Side-chain swaps in a minibinder for D-glycerate 2-kinase

The target is D-glycerate 2-kinase from Methylobacteriaceae.

Target sequence: MTGPRYVEEHTAQWRGVSLRIQWEPRFLNTNALAQPGHLQIESTAPRRAPLPITETGYLSWFTAPALVQESGGPVAFVLQWLDAEASGPAWAQAEGDRQQLTLFG

Starting binder sequence: SLKIYSKEELKKLVEEYLKKRKYLELWEIILNKENAKVFLEAAKEAEPEEDIEAFYENMADIIEAELQ

Predicted structure:
Amino acid sequence: MTGPRYVEEHTAQWRGVSLRIQWEPRFLNTNALAQPGHLQIESTAPRRAPLPITETGYLSWFTAPALVQESGGPVAFVLQWLDAEASGPAWAQAEGDRQQLTLFG
Amino acid sequence: SLKIYSKEELKKLVEEYLKKRKYLELWEIILNKENAKVFLEAAKEAEPEEDIEAFYENMADIIEAELQ
């Protein structure tokens, strides 16, 4: 290993949840086989709050730097991803179930 | 030289290294062609918790694209 790692640190908000987003576009420094970037996404307030992409509030994910760049950067990529998954039936059903339990609880 | 891991050794390595967030070290092991083949078999049989399952799915997709 010959060069320093470069990790971008970002914060963002998604529907009232605070996020920490780490992006490493050159994850595999000099290897030629695959060149994915590395995302780490974590809910920080509420701490470890579930998200449409992770029930535990933390996700490590590898994806092409070109896809992230096309979205307008790592924050834009993650927020678009969250919005897309949040409109899926699984997340909408989970939100409805929590609303229903609150009415009965 | 790179160690070639068994299926059970890779499953344990994945869990240990993900807990310690040793992502680079894990990738360097799994992207060896022989370890990558064993990893794909491990991913079919593993029943991990959600975060580790996400890693298996994500990595398997990448390996399969490279092997095409």

Every structure and outcome here is a computer prediction, with nothing measured in a laboratory.

1. Problem: In the starting binder, Y23 lies against target F27, H38, S60 and F62 and hydrogen-bonds to target Y58, while E66 touches target L33 and A34. What follows from swapping Y to S at position 23 and E to V at position 66? Solution: The variant ranks worse, so the start remains the incumbent, the best design so far. No reliable pose emerges. Serine probably cannot fill the space of the ring, though either swap could be responsible.

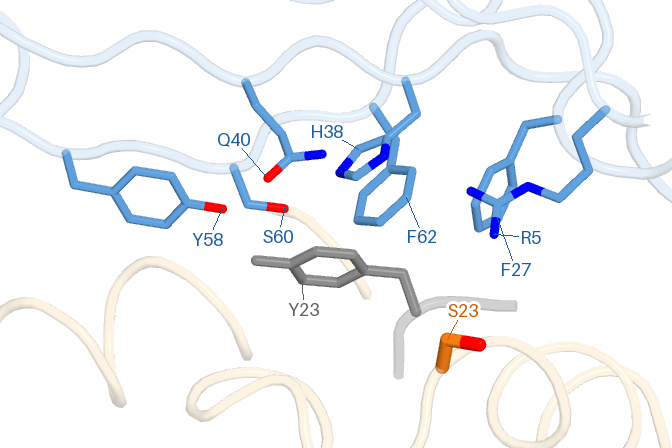
Y to S at position 23, overlaid on the earlier pose near target F27, H38, Y58 and F62, with the old side chain gray, the new orange and target residues blue. In every panel, a dashed line is a polar contact in that particular model; the text counts only contacts that most of the models share.

2. Problem: The binder's D51, in a loop, hydrogen-bonds to target T56. Its N58, in helix 4, rests on target W61 and F62 and hydrogen-bonds to the latter's backbone. How do D to T at position 51 and N to W at position 58 fare? Solution: The pair scores below the incumbent, and its placement is uncertain. Both swaps disturb polar contacts, and their effects cannot be separated here.

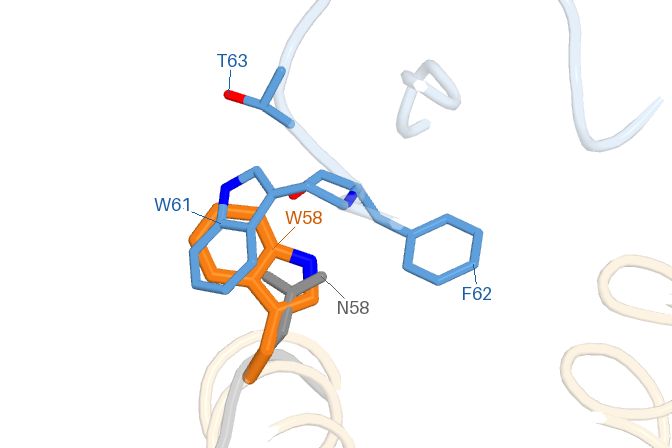
N to W at position 58, overlaid on the earlier pose beside target W61, F62 and T63.

3. Problem: What about N to Y at position 58 alone, replacing the same asparagine beside target W61 and F62? Solution: This is a poorer predicted binder, with no dependable pose. A small amide seems suited to bonding with the backbone of the target strand, where a large ring may not fit.

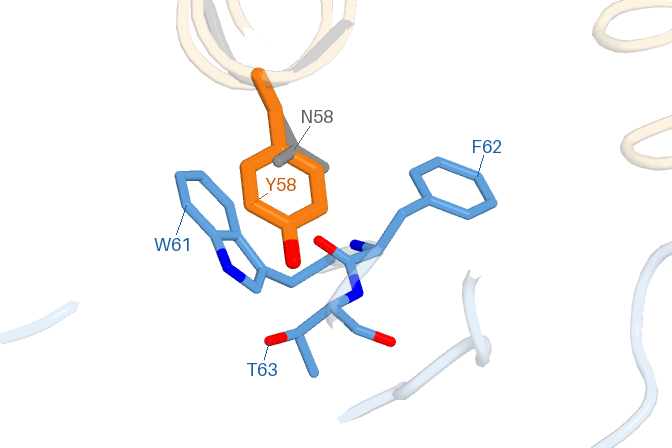
N to Y at position 58, set on the earlier pose with target W61, F62 and T63.

4. Problem: The binder's loop residue R21 leans on target Y58, near the similarly charged target R48, and binder Y23 hydrogen-bonds to that same tyrosine. Where do R to L at position 21 and Y to F at position 23 lead? Solution: The modelled interaction gets weaker, and the new contacts cannot be trusted. Phenylalanine keeps the ring but lacks the hydroxyl, which may matter, although the leucine could equally be the cause.

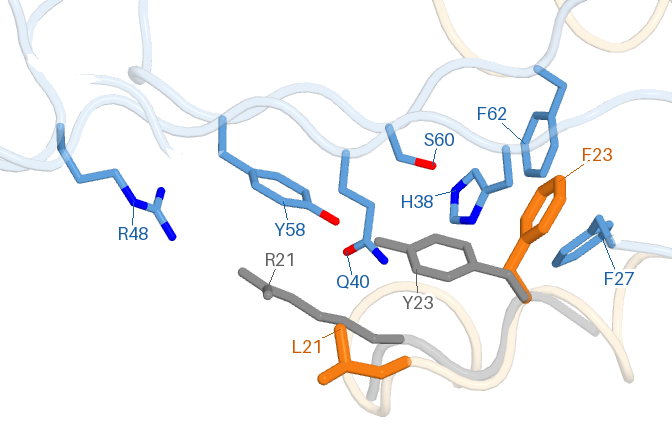
Y to F at position 23 and R to L at position 21, on the earlier pose near target F27, R48 and Y58.

5. Problem: W27, in the binder's helix 2, nestles among target F27, L28, P36 and F62, while binder D51 bonds to target T56. What comes of W to F at position 27 with D to S at position 51? Solution: The variant ranks worse and cannot be placed with confidence. The smaller ring may cover this hydrophobic patch less fully, and serine removes a charge, but neither effect is isolated.

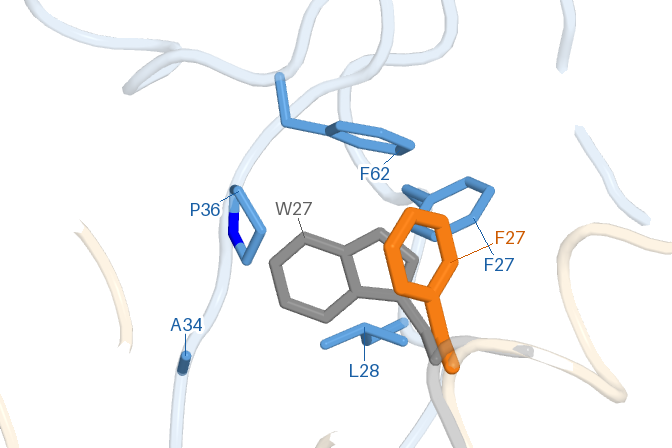
W to F at position 27, overlaid on the earlier pose among target F27, L28, P36 and F62.

6. Problem: A54, in the binder's helix 4, only grazes target L59 and W61. What does A to L at position 54 do? Solution: It scores below the incumbent, which is still the starting design. No trustworthy pose shows why, but there may be too little room for leucine against the target strand.

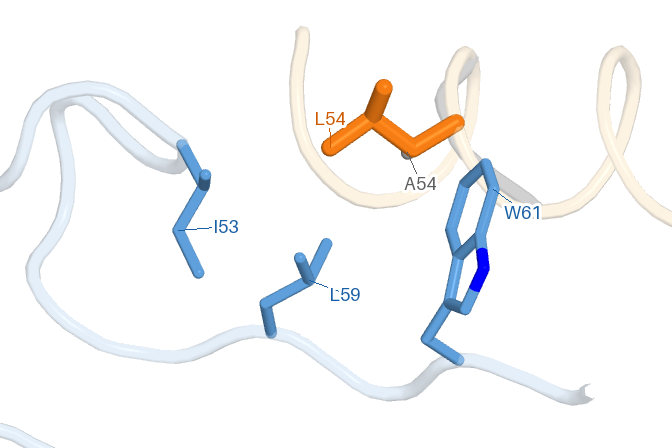
A to L at position 54, set on the earlier pose near target I53, L59 and W61.

7. Problem: The binder's loop residue L31 brushes target L28 and L33, and its E66, in helix 4, sits against target L33 and A34. How do L to F at position 31 and E to L at position 66 compare? Solution: The variant ranks better and becomes the incumbent, carrying both swaps forward. Neither new side chain keeps a steady hold on the target, although binder M59 now meets target F62. The benefit may be indirect, as contacts at the swapped positions do not explain it.

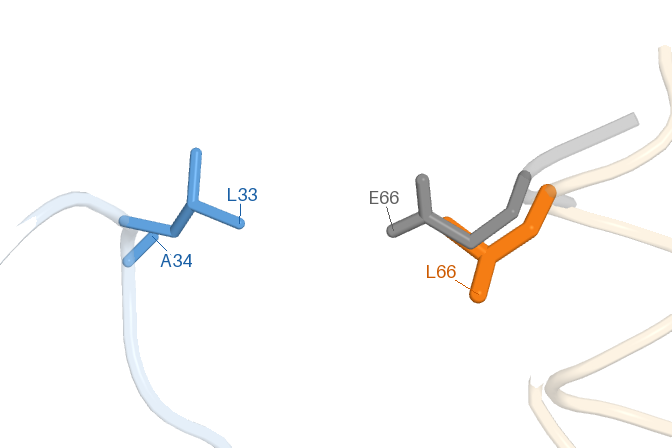
E to L at position 66, with target L33 and A34.

8. Problem: In this incumbent, R21 rests on target Y58, and L24, in helix 2, touches target F27 and L28. What happens with R to V at position 21 and L to M at position 24? Solution: The modelled interaction gets far weaker, leaving no credible pose. Methionine stays hydrophobic, whereas valine gives up both length and charge, so position 21 is the likelier, though unproven, cause.

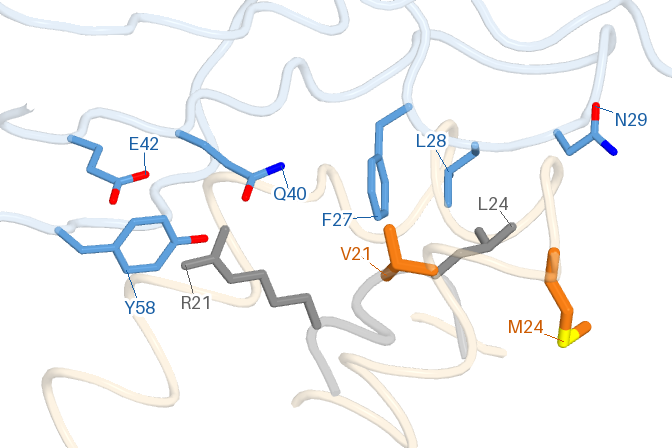
L to M at position 24 and R to V at position 21, on the earlier pose near target F27, L28 and Y58.

9. Problem: Binder D51 still hydrogen-bonds to target T56. What is the effect of D to T at position 51 by itself? Solution: The variant scores far below the incumbent, with its position on the target unresolved. Threonine can also form hydrogen bonds, so the trouble may be the lost negative charge or a branched side chain that suits the loop poorly.

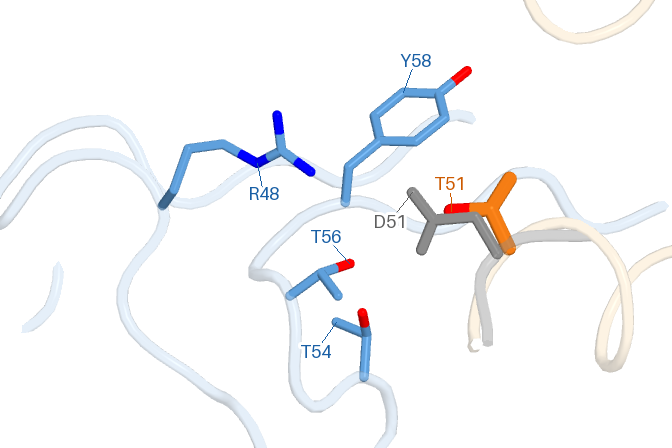
D to T at position 51, overlaid on the earlier pose near target R48, T56 and Y58.

10. Problem: The binder's loop residue E50 touches target E55 and hydrogen-bonds to its backbone, despite their matching charges. Binder N58 still lies on target W61 and F62. What do E to N at position 50 and N to Y at position 58 produce? Solution: They give a far poorer predicted binder that lacks a reliable pose. This tyrosine has already done harm alone, so it plausibly outweighs any relief of charge repulsion.

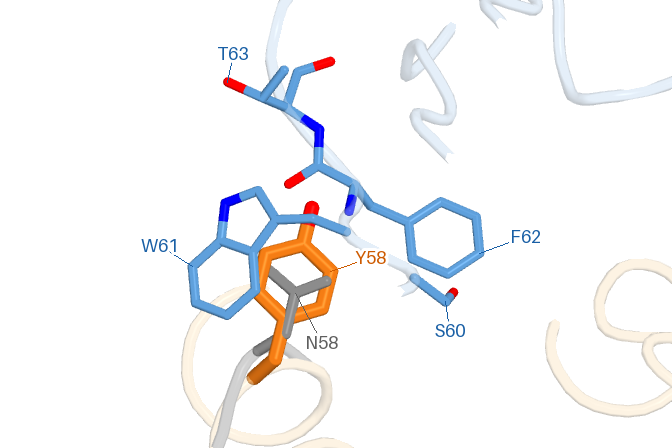
N to Y at position 58, set on the earlier pose beside target S60, W61 and F62.

11. Problem: With binder R21 lying against target Y58, how does R to P at position 21 turn out? Solution: It ranks far worse, and no arrangement is predicted with confidence. Proline restricts the backbone and lacks arginine's reach and charge, any of which might matter in this loop.

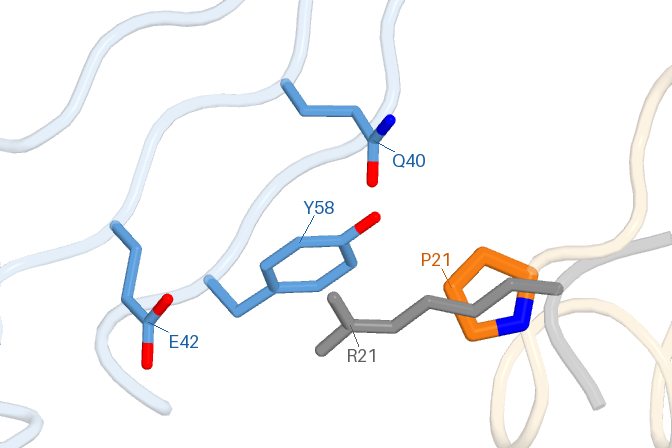
R to P at position 21, with target Q40, E42 and Y58.

12. Problem: And R to I at position 21, at the same contact with target Y58? Solution: This variant scores far below the incumbent, also without a settled pose. Leucine, valine, proline and isoleucine have now all appeared here in losing variants, which suggests a need for a long, flexible, positively charged side chain.

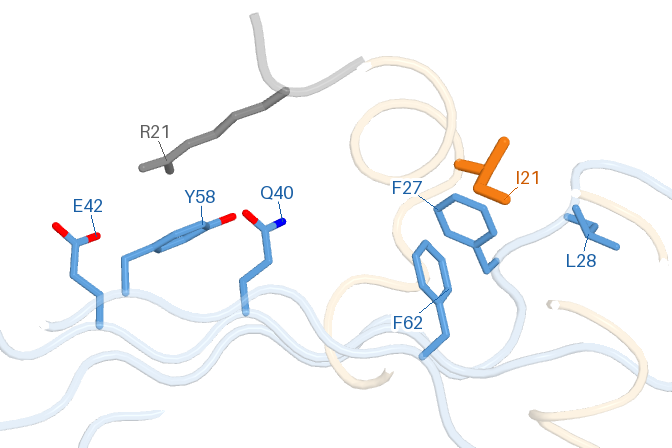
R to I at position 21, overlaid on the earlier pose near target Q40, E42 and Y58.

13. Problem: F55, in the incumbent's helix 4, makes only glancing contact with target F62. What results from F to T at position 55? Solution: The modelled interaction gets stronger, and the swap is kept. T55 fits against target S60 and F62 and hydrogen-bonds to the backbone of S60. Elsewhere, binder F31 gains contact with target L28, while binder E50 and D51 lose their hydrogen bonds to target E55 and T56. A small hydroxyl-bearing residue probably suits the strand's exposed backbone better than a bulky ring does.

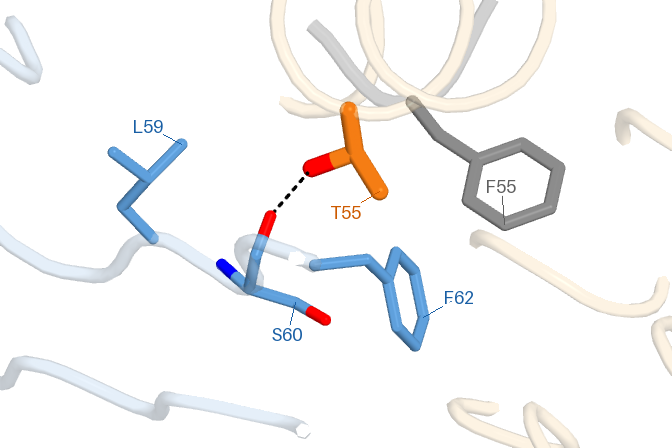
F to T at position 55, with target L59, S60 and F62.

14. Problem: Binder D51 now scarcely reaches target T56. How does D to E at position 51 fare? Solution: The variant is a better predicted binder and takes over as incumbent. E51 forms a salt bridge with target R48. Glutamate keeps the negative charge and adds a methylene group, which likely supplies the reach for that pairing.

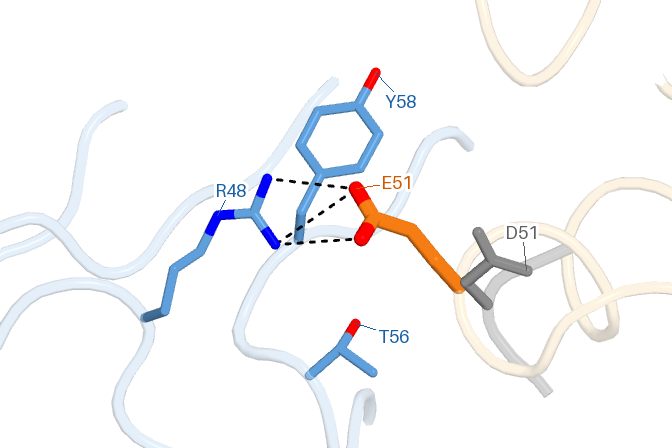
D to E at position 51, with target R48, T56 and Y58.

15. Problem: Binder T55 and N58 lie along the target strand, hydrogen-bonding to its backbone at S60 and F62 respectively. What follows from T to Y at position 55 and N to V at position 58? Solution: The variant ranks far worse. The binder adopts a different pose, with its Y55 on target L67 and its V58 against target P36 and A64. Losing both bonds to the backbone may release helix 4 from the strand, though each swap's share is unknown.

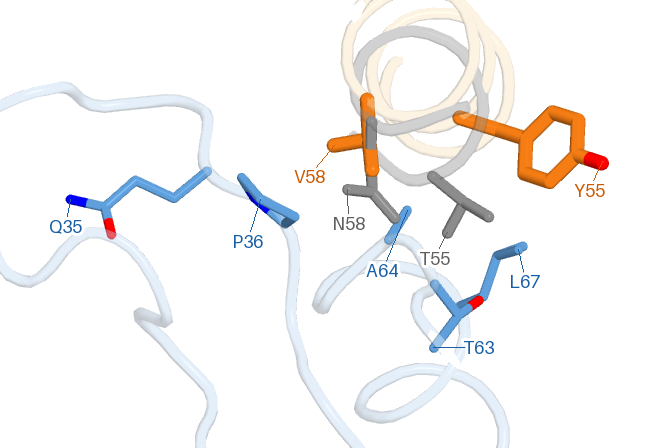
N to V at position 58 and T to Y at position 55, with the old binder overlaid on the new pose near target P36, A64 and L67.

16. Problem: In the incumbent, R21 touches target Y58 near the positive target R48, L24 contacts target F27 and L28, and E50 rests on target T56. What comes of R to K at position 21, L to E at position 24 and E to P at position 50? Solution: The variant scores above the incumbent, and all three swaps carry forward. K21 keeps the contact with target Y58 without crowding target R48. E24 makes a salt bridge with target R5 while still touching target L28, and P50 lies against target E55. Better charge matching is a reasonable explanation, but no single swap can take the credit.

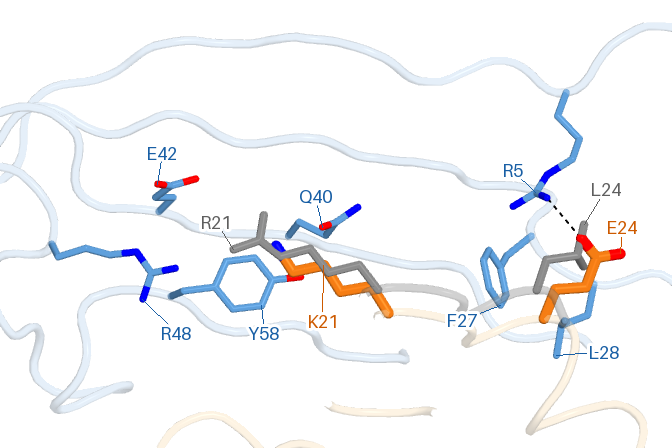
L to E at position 24 and R to K at position 21, with target R5, L28, R48 and Y58.

17. Problem: Binder P50 meets target E55, binder E51 engages target R48, T56 and Y58, and binder N58 holds target W61 and F62. Where do P to K at position 50, E to T at position 51 and N to F at position 58 lead? Solution: The modelled interaction gets far weaker, and the pose is uncertain. Removing both a salt bridge and a bond to the target backbone is the probable cost, while the lysine's part is unclear.

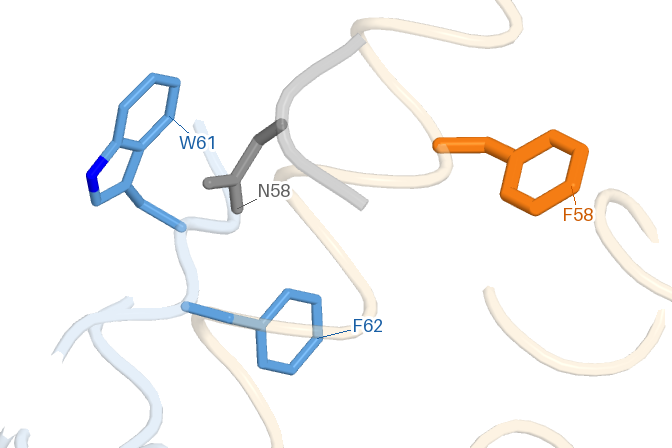
N to F at position 58, set on the earlier pose beside target W61 and F62.

Variant 16 is the best of the series, ranking far better than the start, with a confidently predicted interface.

Its sequence: SLKIYSKEELKKLVEEYLKKKKYEELWEIIFNKENAKVFLEAAKEAEPEPEIEATYENMADIIEALLQ

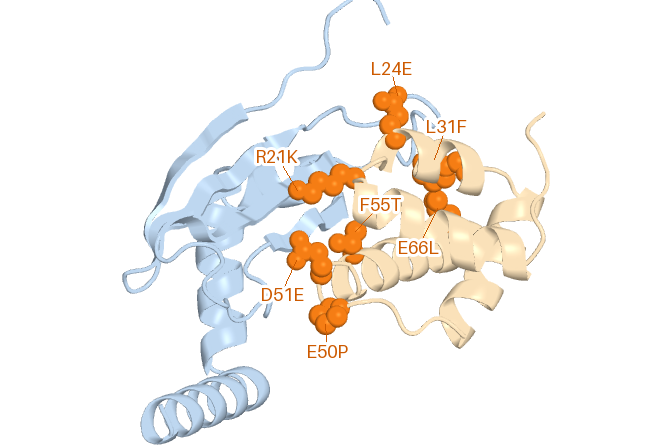
The whole final complex, with the target pale blue, the binder pale orange and side chains that differ from the start as orange spheres.

The predictions favor a binder that covers the target's F27, L28 and F62 with large aromatic side chains, here Y23 and W27, although neither is swapped alone. Binder F31, M59 and I62 add hydrophobic contact around them. Along the target strand from S60 to F62, the preference is for small polar residues that bond to the backbone, threonine at position 55 and asparagine at position 58.

Around this core, the predictions favor glutamate at position 51 to reach target R48. As a group, they also favor lysine at position 21 against target Y58, glutamate at position 24 facing target R5, and proline at position 50 beside target E55. The choices to avoid are aromatic rings at position 58 and probably 55, leucine at position 54, threonine at position 51, and branched hydrophobic residues or proline at position 21.